# Fitting an antibody Fv to an SCP domain-containing protein

A surface that mixes charged side chains, aromatic rings and exposed backbone is a demanding one to bind. Covering nonpolar atoms is generally favorable, but each polar group taken out of water needs a new partner. The site considered here, on an SCP domain-containing protein from Bacillota, poses this problem across helices, strands and loops.

Target sequence: MAELVNAERLAAGLQPLRLDPGLSRVARLKSRDFVTGGYFGHESPTYGSPFEMMKQFGFTYRMAGENIALGHRTPEQVHEAWMNSPGHRSNILNPDFDTIGVGYYEYGWTQMFIQSR

Starting Fv: VH: DVQLQESGPSLVKPSQTLSLTCSVTGDSISSDDWSWIRKFPGNRLEYMGYVLITGKPIYNPSLKSRISITRDTSKNQYYLDLNSVTTEDTATYYCANRDLDYWGQGTLVTVSA VL: DIVLTQSPATLSVTPGNSVSLSCRASQSVLGVLHWYQQKSHESPRLLIKAASTLVSGIPSRFSGSGSGTDFTLSINSVETEDFGMYFCQQRRNRLSTFGGGTKLEIK

Folding the sequences together gives this model.
Amino acid sequence: MAELVNAERLAAGLQPLRLDPGLSRVARLKSRDFVTGGYFGHESPTYGSPFEMMKQFGFTYRMAGENIALGHRTPEQVHEAWMNSPGHRSNILNPDFDTIGVGYYEYGWTQMFIQSR
Amino acid sequence: DVQLQESGPSLVKPSQTLSLTCSVTGDSISSDDWSWIRKFPGNRLEYMGYVLITGKPIYNPSLKSRISITRDTSKNQYYLDLNSVTTEDTATYYCANRDLDYWGQGTLVTVSA
Amino acid sequence: DIVLTQSPATLSVTPGNSVSLSCRASQSVLGVLHWYQQKSHESPRLLIKAASTLVSGIPSRFSGSGSGTDFTLSINSVETEDFGMYFCQQRRNRLSTFGGGTKLEIK
């Protein structure tokens, strides 16, 4: 998934995002939360907003974003769907983000983006 | 590899509290959620609850008034307390991670006078 | 609560033959359905996650299929080591539930 994002950013003349293992763990927790919690949305009944969740797990940032999806079977399918959605695409192609975390849990997909400086 | 080991009494009297410990090695318990499951005579499995990475417990509603799941991250252990047991609580008790891909060996707890 | 109904309760099979075990959910669980094997005096062992994903180290004669409410565990060419209990589990809501199990026994 991070490779698909960075291929897209390279083609658009943007710098690649750094894949952060810690942020990816947070993204997987988000995916597990909405899949097993029977909901789909940015606001978690357990963790709050994506911004609150990232802070809770020790991330600081100037700016952050989140893309979520539910039901896709492959990273290629979910990436195509996000790129065809203007709001999701704007996160993937945001020149101000420098870091990405990616998470998957049983049909649940999460990307977390930060500007760490 | 993650390993889990249950410990505690094998016999508990009715109306007492059943208390079990799960010792975890190979991972920090502060890095994931951790579960208790039991298997009754007759092969029925029950998900009792889990403790979240944040330390907050989530309980089976059928047990909510009697169950406590807690942890001690400094010992890398988490605990089950089940109050006011009856003979219907006789079961094999398992600890496991949230995703249930790692299980303890199980401990049989008999509730009998 | 999501109720999982497993059928049949007992399945007798001669080693070498193939079997299918059924799990039906009372409401949709998407594909968030797991299968476990439990042999006598052992802990449950995860076989299949997310309806159809075979767990690493599990023999390829095991497979899973289904989505929504109807799920199947298939064992191609049953071996003597496969006899025991099989449980399905849904994980779509916060408190997951298990099916009542299918006992696979030698015919």

All structures and outcomes below come from a structural model, so they are plausible predictions that no experiment has checked. Numbering is sequential along each chain and follows no antibody scheme. Binder residues are marked VH or VL, and unmarked residues belong to the target. Each design is compared with the reference, the best design up to that point.

## The VH loops and the VL contacts around target L70

Carrying D to E at position 33 of VH, the binder is predicted to attach with about equal firmness. Either acid forms a salt bridge with R32 on the target's helix, which suggests that this pairing tolerates a longer side chain. Elsewhere VH D99 gains contact with Y105 while VL loses packing against E106. The starting Fv remains the reference.

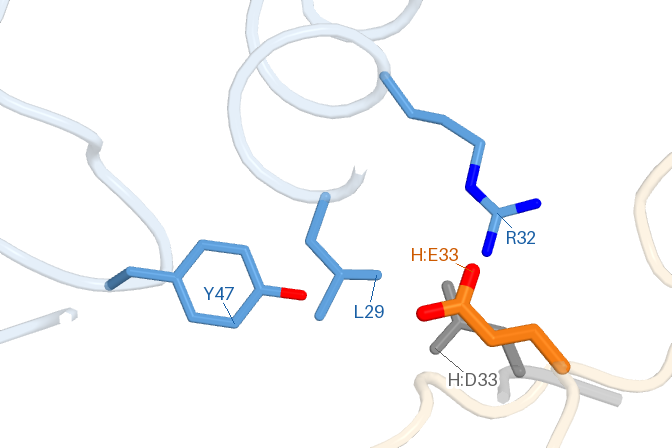
VH D to E at position 33 near target L29, R32 and Y47, with the old side chain gray, the new one orange and target residues blue. These views use one predicted model apiece and draw its polar contacts as dashes; the description keeps to bonds found in a majority of the models.

The next design combines L to M at position 52 of VH with two VL swaps, L to M at position 30 and K to P at position 49. Its predicted binding is worse, and it is set aside. The methionines add packing, on T46 from VH and on Y107 from VL, but the framework proline gives up the lysine's faint contact with E106. VL V32 also slips off E106, and VL R92 stops packing against G38. Proline may disturb the backbone leading into CDR-L2, though its effect is not isolated.

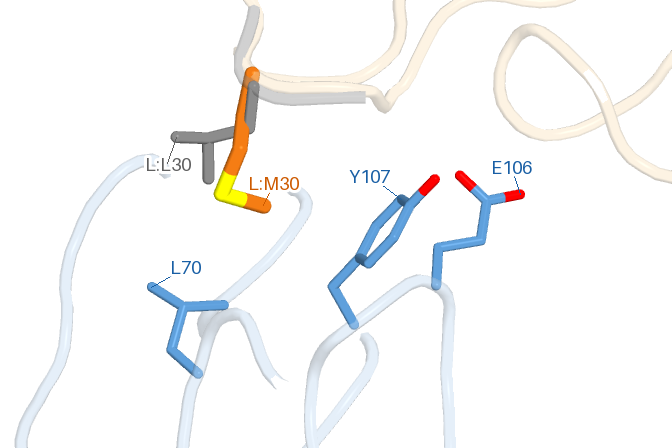
VL L to M at position 30, with target L70, E106 and Y107.

Were the binder to take on S to Q at position 31 of VH, no real change in binding would be expected. The serine only grazes R25, and the glutamine finds no lasting partner, so little seems to be at stake. The serine stays.

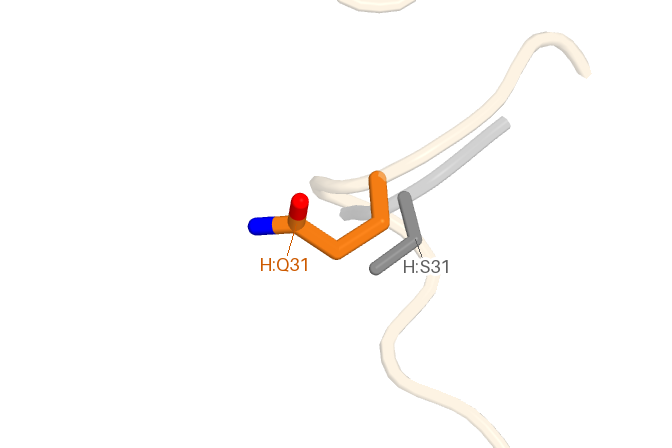
VH S to Q at position 31, with no target residue close enough to draw.

The bottom line on three VL swaps, L to F at position 30, G to T at position 31 and R to N at position 92, is far poorer predicted binding. In the reference, VL L30 rests against L70, VL G31 brushes Y107, and VL R92 hydrogen bonds to the backbone of F34, V35 and G38. The variant cannot be placed reliably, so its contacts are unknown. Asparagine may be too short to replace the arginine, but the bulkier CDR-L1 residues could also be responsible. None is kept.

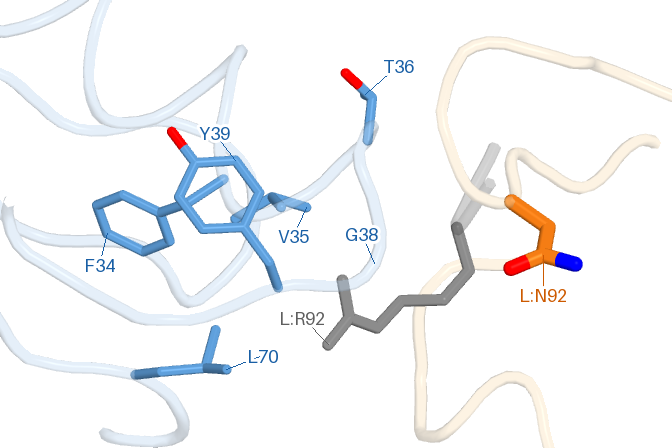
VL R to N at position 92, laid onto the earlier design's pose beside target F34, V35, T36 and G38.

## The helix at target R32 and the flanking VL loops

With R to F at position 98 of VH, the binder is predicted to attach more firmly, and this design becomes the reference. The arginine hydrogen bonds to T36 but holds its positive charge close to R32. Phenylalanine packs against both residues, probably relieving the repulsion while still covering this part of the helix. The gain comes despite the loss of a hydrogen bond from VL R91 to Y105.

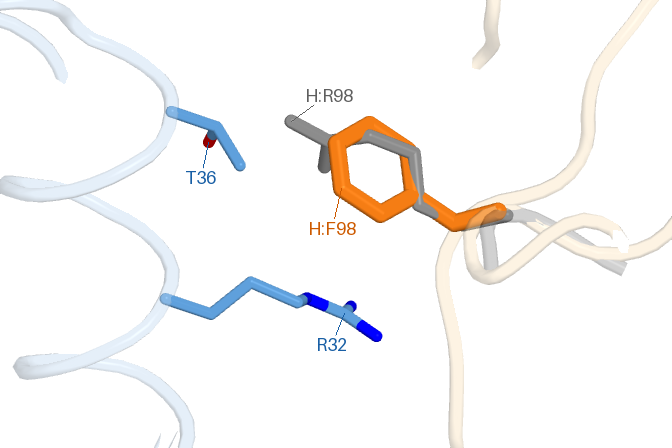
VH R to F at position 98, with target R32 and T36.

A design with V to E at position 55 of VL is computed to bind about as well as the new reference. Neither side chain makes steady contact with the target, so the added charge has no evident partner. The valine stays.

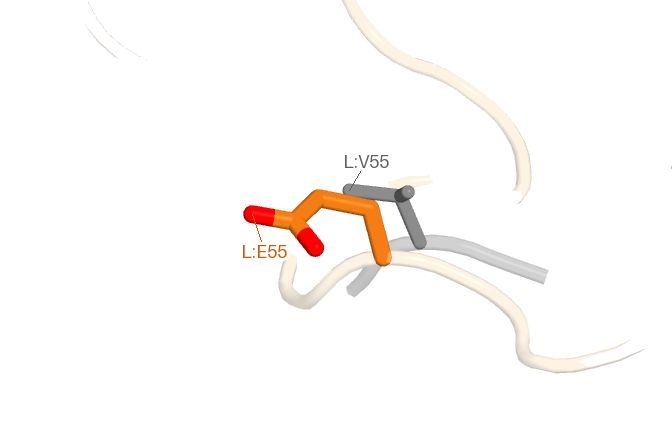
VL V to E at position 55, with no target residue within drawing range.

Taking on F to Y at position 98 of VH, together with R to V at position 92 and N to D at position 93 of VL, brings a large predicted loss of binding. No dependable arrangement of the complex emerges, and the design is dropped. The swaps alter the ring lying on R32 and T36, the arginine that bonds to the target backbone, and an asparagine at the edge of T36. Both designs that replace VL R92 fare badly, which hints at its importance without proving it.

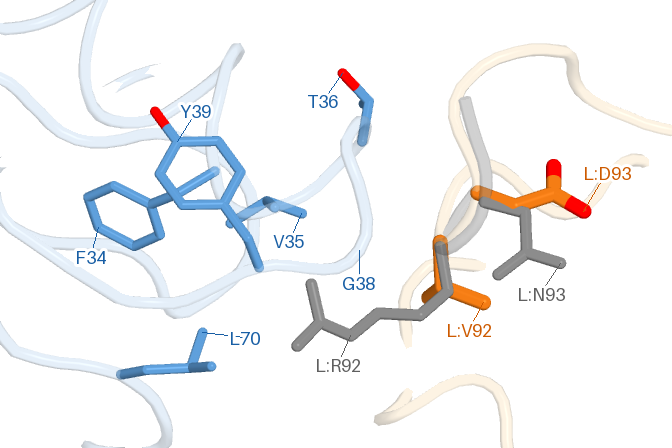
VL R to V at position 92 and N to D at position 93, with target F34, V35, T36 and G38.

## The strand and loop around target Y107

For G to H at position 31 and T to I at position 53, both in VL, the verdict is improved predicted binding, and both are carried forward. The glycine hardly reaches Y107, and the threonine has no stable contact. VL H31 now packs against L70 and Y107 and hydrogen bonds to the E106 backbone, while VL I53 also leans on Y107. VH D99 picks up Y105, although VL L30 leaves L70 and VL H34 largely releases E106. Fuller coverage of the Y107 ring is a likely reason, with the credit belonging to the pair.

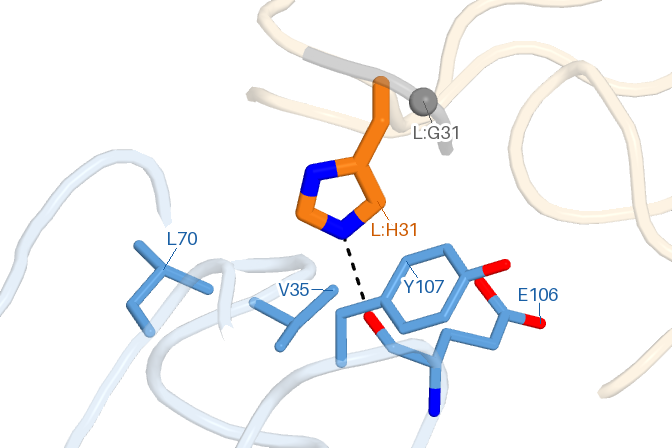
VL G to H at position 31, with target V35, L70, E106 and Y107.

Carrying D to W at position 99 of VH, plus V to N at position 32 and R to L at position 91 of VL, the binder is expected to attach far less firmly. In the reference, VH D99 forms salt bridges with R28 and R32, VL V32 sits against V35, and VL R91 against T36. The variant has no trustworthy placement. Trading the acid for a bulky ring and making a nonpolar contact polar are both plausible costs. The reference stands.

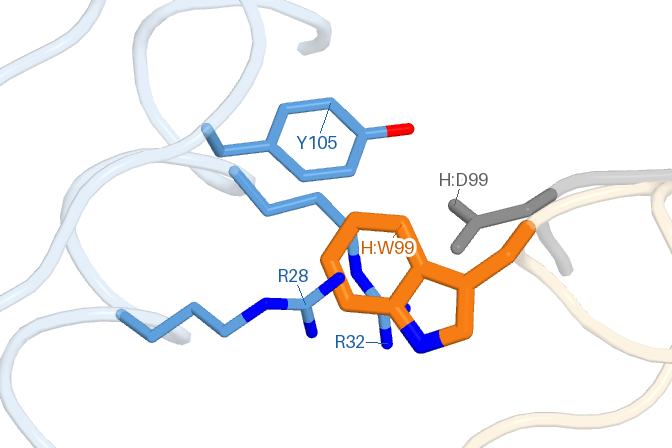
VH D to W at position 99, laid onto the earlier design's pose beside target R28, R32 and Y105.

## The loops at target T46 and E106

Another design joins L to A at position 52 of VH with H to W at position 31 and R to L at position 94 of VL. Its modelled binding is far worse, and it is discarded. The tryptophan keeps the histidine's contacts and adds G71. At T46, however, the alanine loses most of the packing and the leucine cannot supply the arginine's hydrogen bond. VH D99 also loses Y105. The weaker hold on T46 may help explain why new contacts, including VH I53 on Y47 and VL H34 on E106, do not compensate.

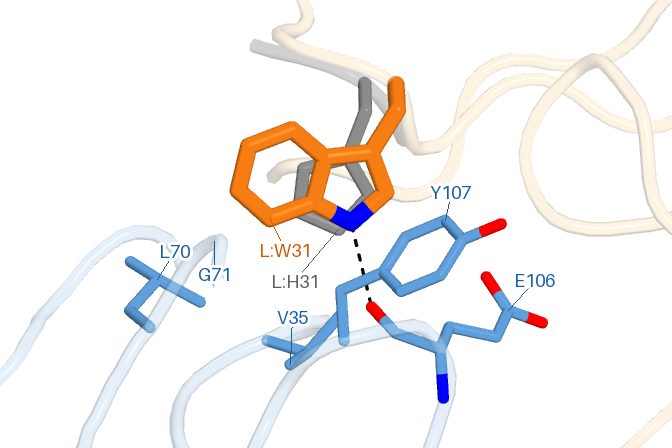
VL H to W at position 31, with target L70, G71, E106 and Y107.

Were the binder to adopt F to L at position 98 of VH, along with H to D at position 31 and R to N at position 94 of VL, the predicted result would be a severe loss of binding. The swaps remove the rings that cover T36 and Y107 and the arginine that reaches T46, and may put an acid near E106. With the variant's position uncertain, these possible costs cannot be separated. None of the swaps is retained.

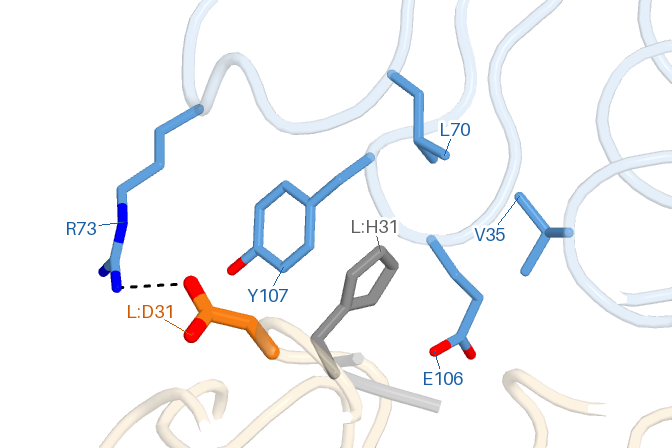
VL H to D at position 31, with target L70, R73, E106 and Y107.

The bottom line on V to E at position 55 of VL, now tried on the current reference, is that predicted binding is essentially unaffected. The position still makes no steady contact, even with nearby VL I53 engaged, and valine is again retained.

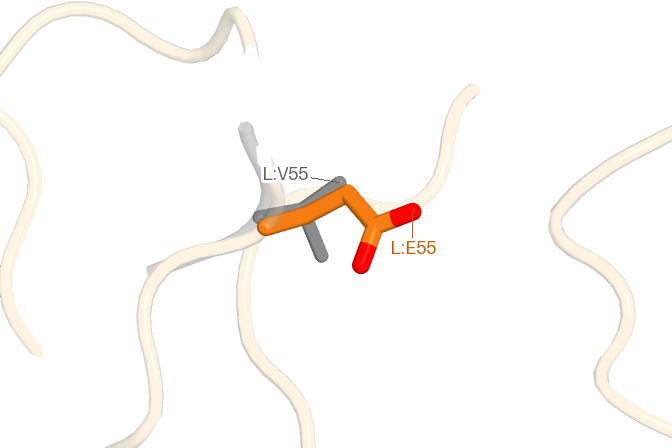
VL V to E at position 55, with no target residue near enough to show.

With T to Y at position 54 of VH and A to R at position 50 of VL, the binder is predicted to hold far less firmly. VH T54 only skims Y47 and Q56, whereas the small VL A50 lies directly against E106 and Y107. Arginine may not fit there despite the nearby acid, but the variant yields no reliable structure and the tyrosine could contribute too. The reference is unchanged.

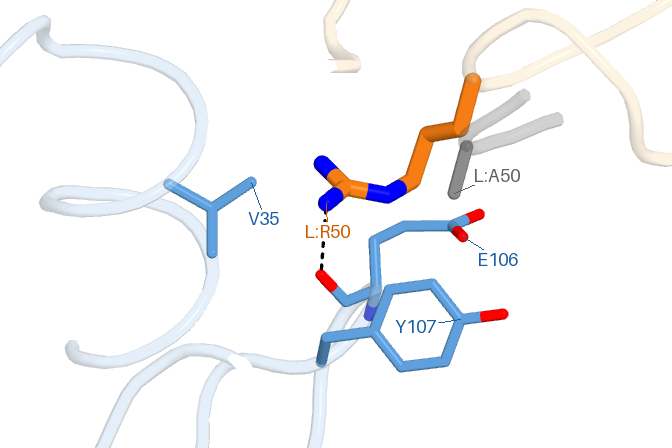
VL A to R at position 50, with target V35, E106 and Y107.

## CDR-H3 against the helix

The design with D to N at position 99 of VH is judged worse in predicted binding and is not kept. Asparagine has nearly the same shape and preserves the hydrogen bond to Y105, but the salt bridges to R28 and R32 disappear, as does the packing on Y105. This points to negative charge as the useful feature here.

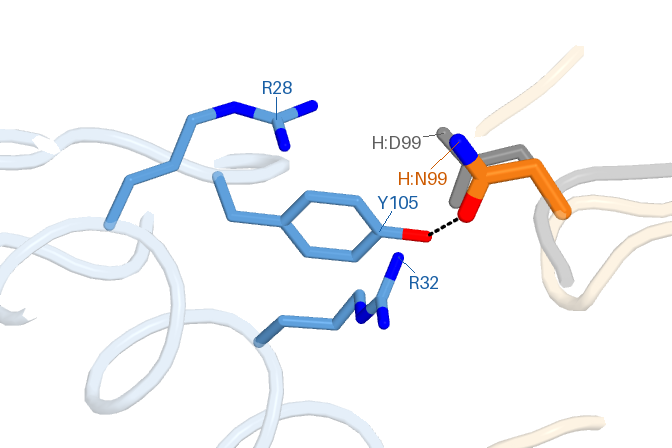
VH D to N at position 99, with target R28, R32 and Y105.

Were the binder to take on F to N at position 98 of VH, a loss of binding would be expected. The smaller, polar side chain still meets R32 but no longer covers T36. VL R91 regains its hydrogen bond to Y105 while VH D99 stops packing there. The lost coverage probably matters, and phenylalanine stays.

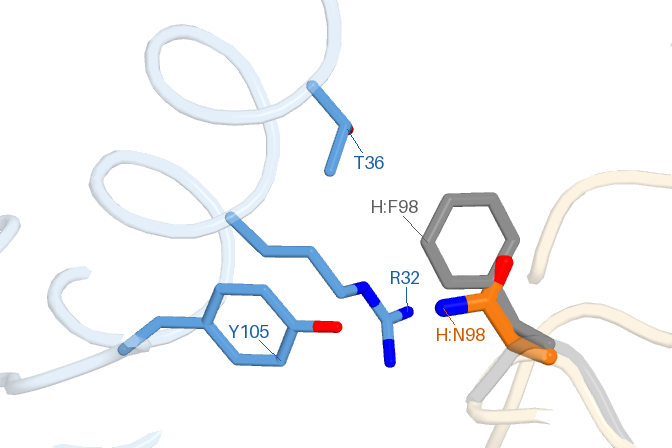
VH F to N at position 98, with target R32, T36 and Y105.

For F to L at position 98 of VH on its own, the verdict is much poorer predicted binding, so the reference holds. Leucine likewise keeps R32 and loses T36, and contacts gained elsewhere with Y47, Y105 and E106 do not make up the difference. Hydrophobicity alone seems insufficient, and the ring's reach and flat shape may be what count. The contacts do not explain why leucine fares worse than asparagine.

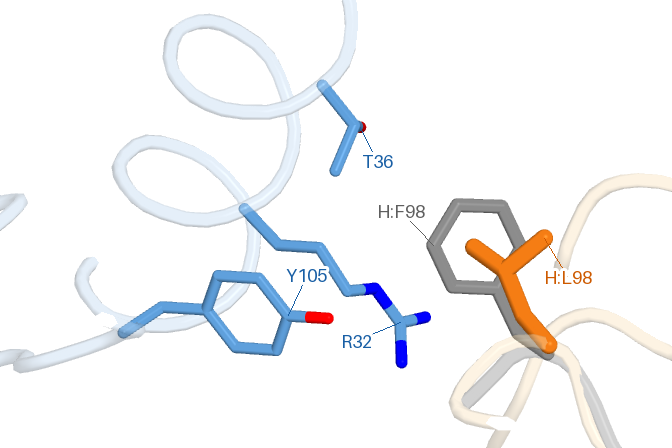
VH F to L at position 98, with target R32, T36 and Y105.

## CDR-L2 and its neighbors

Carrying I to V at position 53 of VL, the binder is predicted to attach with about equal firmness. The shorter valine only brushes Y107, suggesting that full packing from this position is not essential. Isoleucine remains in the reference.

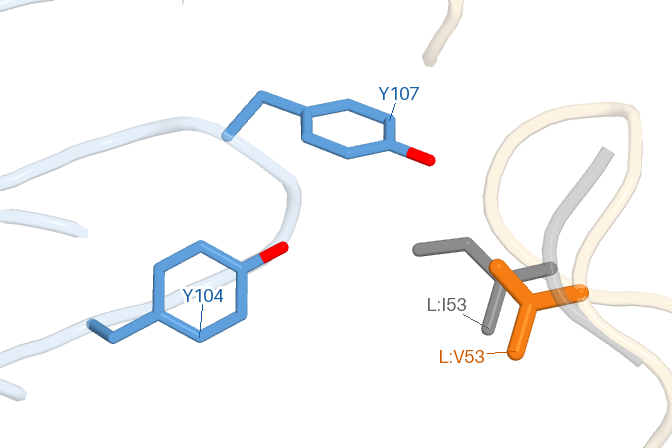
VL I to V at position 53, with target Y104 and Y107.

A design with three VL swaps, V to I at position 29, H to N at position 34 and S to D at position 52, is computed to bind better and becomes the reference. Where the serine just reaches R73 and Y107, VL D52 forms a salt bridge with R73 and both packs against and hydrogen bonds to Y107. VL position 29 stays out of contact, and VL N34 gives up a faint touch on E106. Meanwhile VL R91 gains a salt bridge with E106 and a hydrogen bond to Y105. The aspartate offers the most visible explanation, but the other swaps may help indirectly.

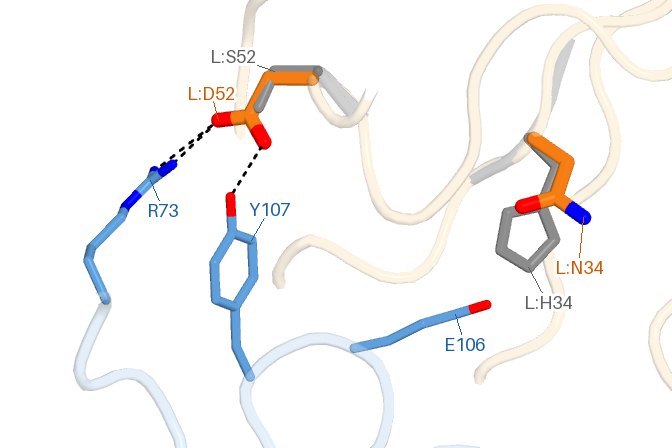
VL S to D at position 52 and H to N at position 34, with target R73, E106 and Y107.

## The whole interface

This last design is the best overall, with a confidently modelled interface and far better predicted binding than the start. It carries VH F98 together with VL I29, H31, N34, D52 and I53.

Final Fv: VH: DVQLQESGPSLVKPSQTLSLTCSVTGDSISSDDWSWIRKFPGNRLEYMGYVLITGKPIYNPSLKSRISITRDTSKNQYYLDLNSVTTEDTATYYCANFDLDYWGQGTLVTVSA VL: DIVLTQSPATLSVTPGNSVSLSCRASQSILHVLNWYQQKSHESPRLLIKAADILVSGIPSRFSGSGSGTDFTLSINSVETEDFGMYFCQQRRNRLSTFGGGTKLEIK

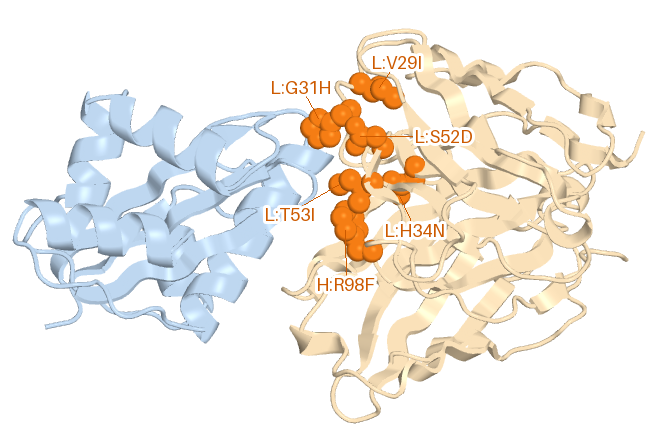
The final complex, with the target pale blue, the binder pale orange and side chains that differ from the start as orange spheres.

Along the target's helix, the predictions favor acids facing the arginines: VH D32 and an aspartate or glutamate at VH position 33 for R32, and VH D99 for both R28 and R32. Beside them they favor phenylalanine at VH position 98, spanning R32 and T36. Arginine, asparagine and leucine all do worse there, as does a neutral amide at VH position 99.

Around Y107, the favored combination is VL H31, a small VL A50, isoleucine or valine at VL position 53, and VL D52 facing R73, with VL R91 pairing with E106. VL R92 and VL R94 hold the target backbone around the end of the helix, and the latter also reaches T46. Nonpolar VL V32, VH L52 and VH I53 cover V35, T46 and the Y47 and F57 rings, respectively.

The predictions also argue against replacing the CDR-L3 arginines, enlarging VL A50 or putting proline at VL position 49, although those warnings rest on combined swaps. The swaps tried at VH position 31 and VL position 55, where the target is largely out of reach, offer no predicted gain.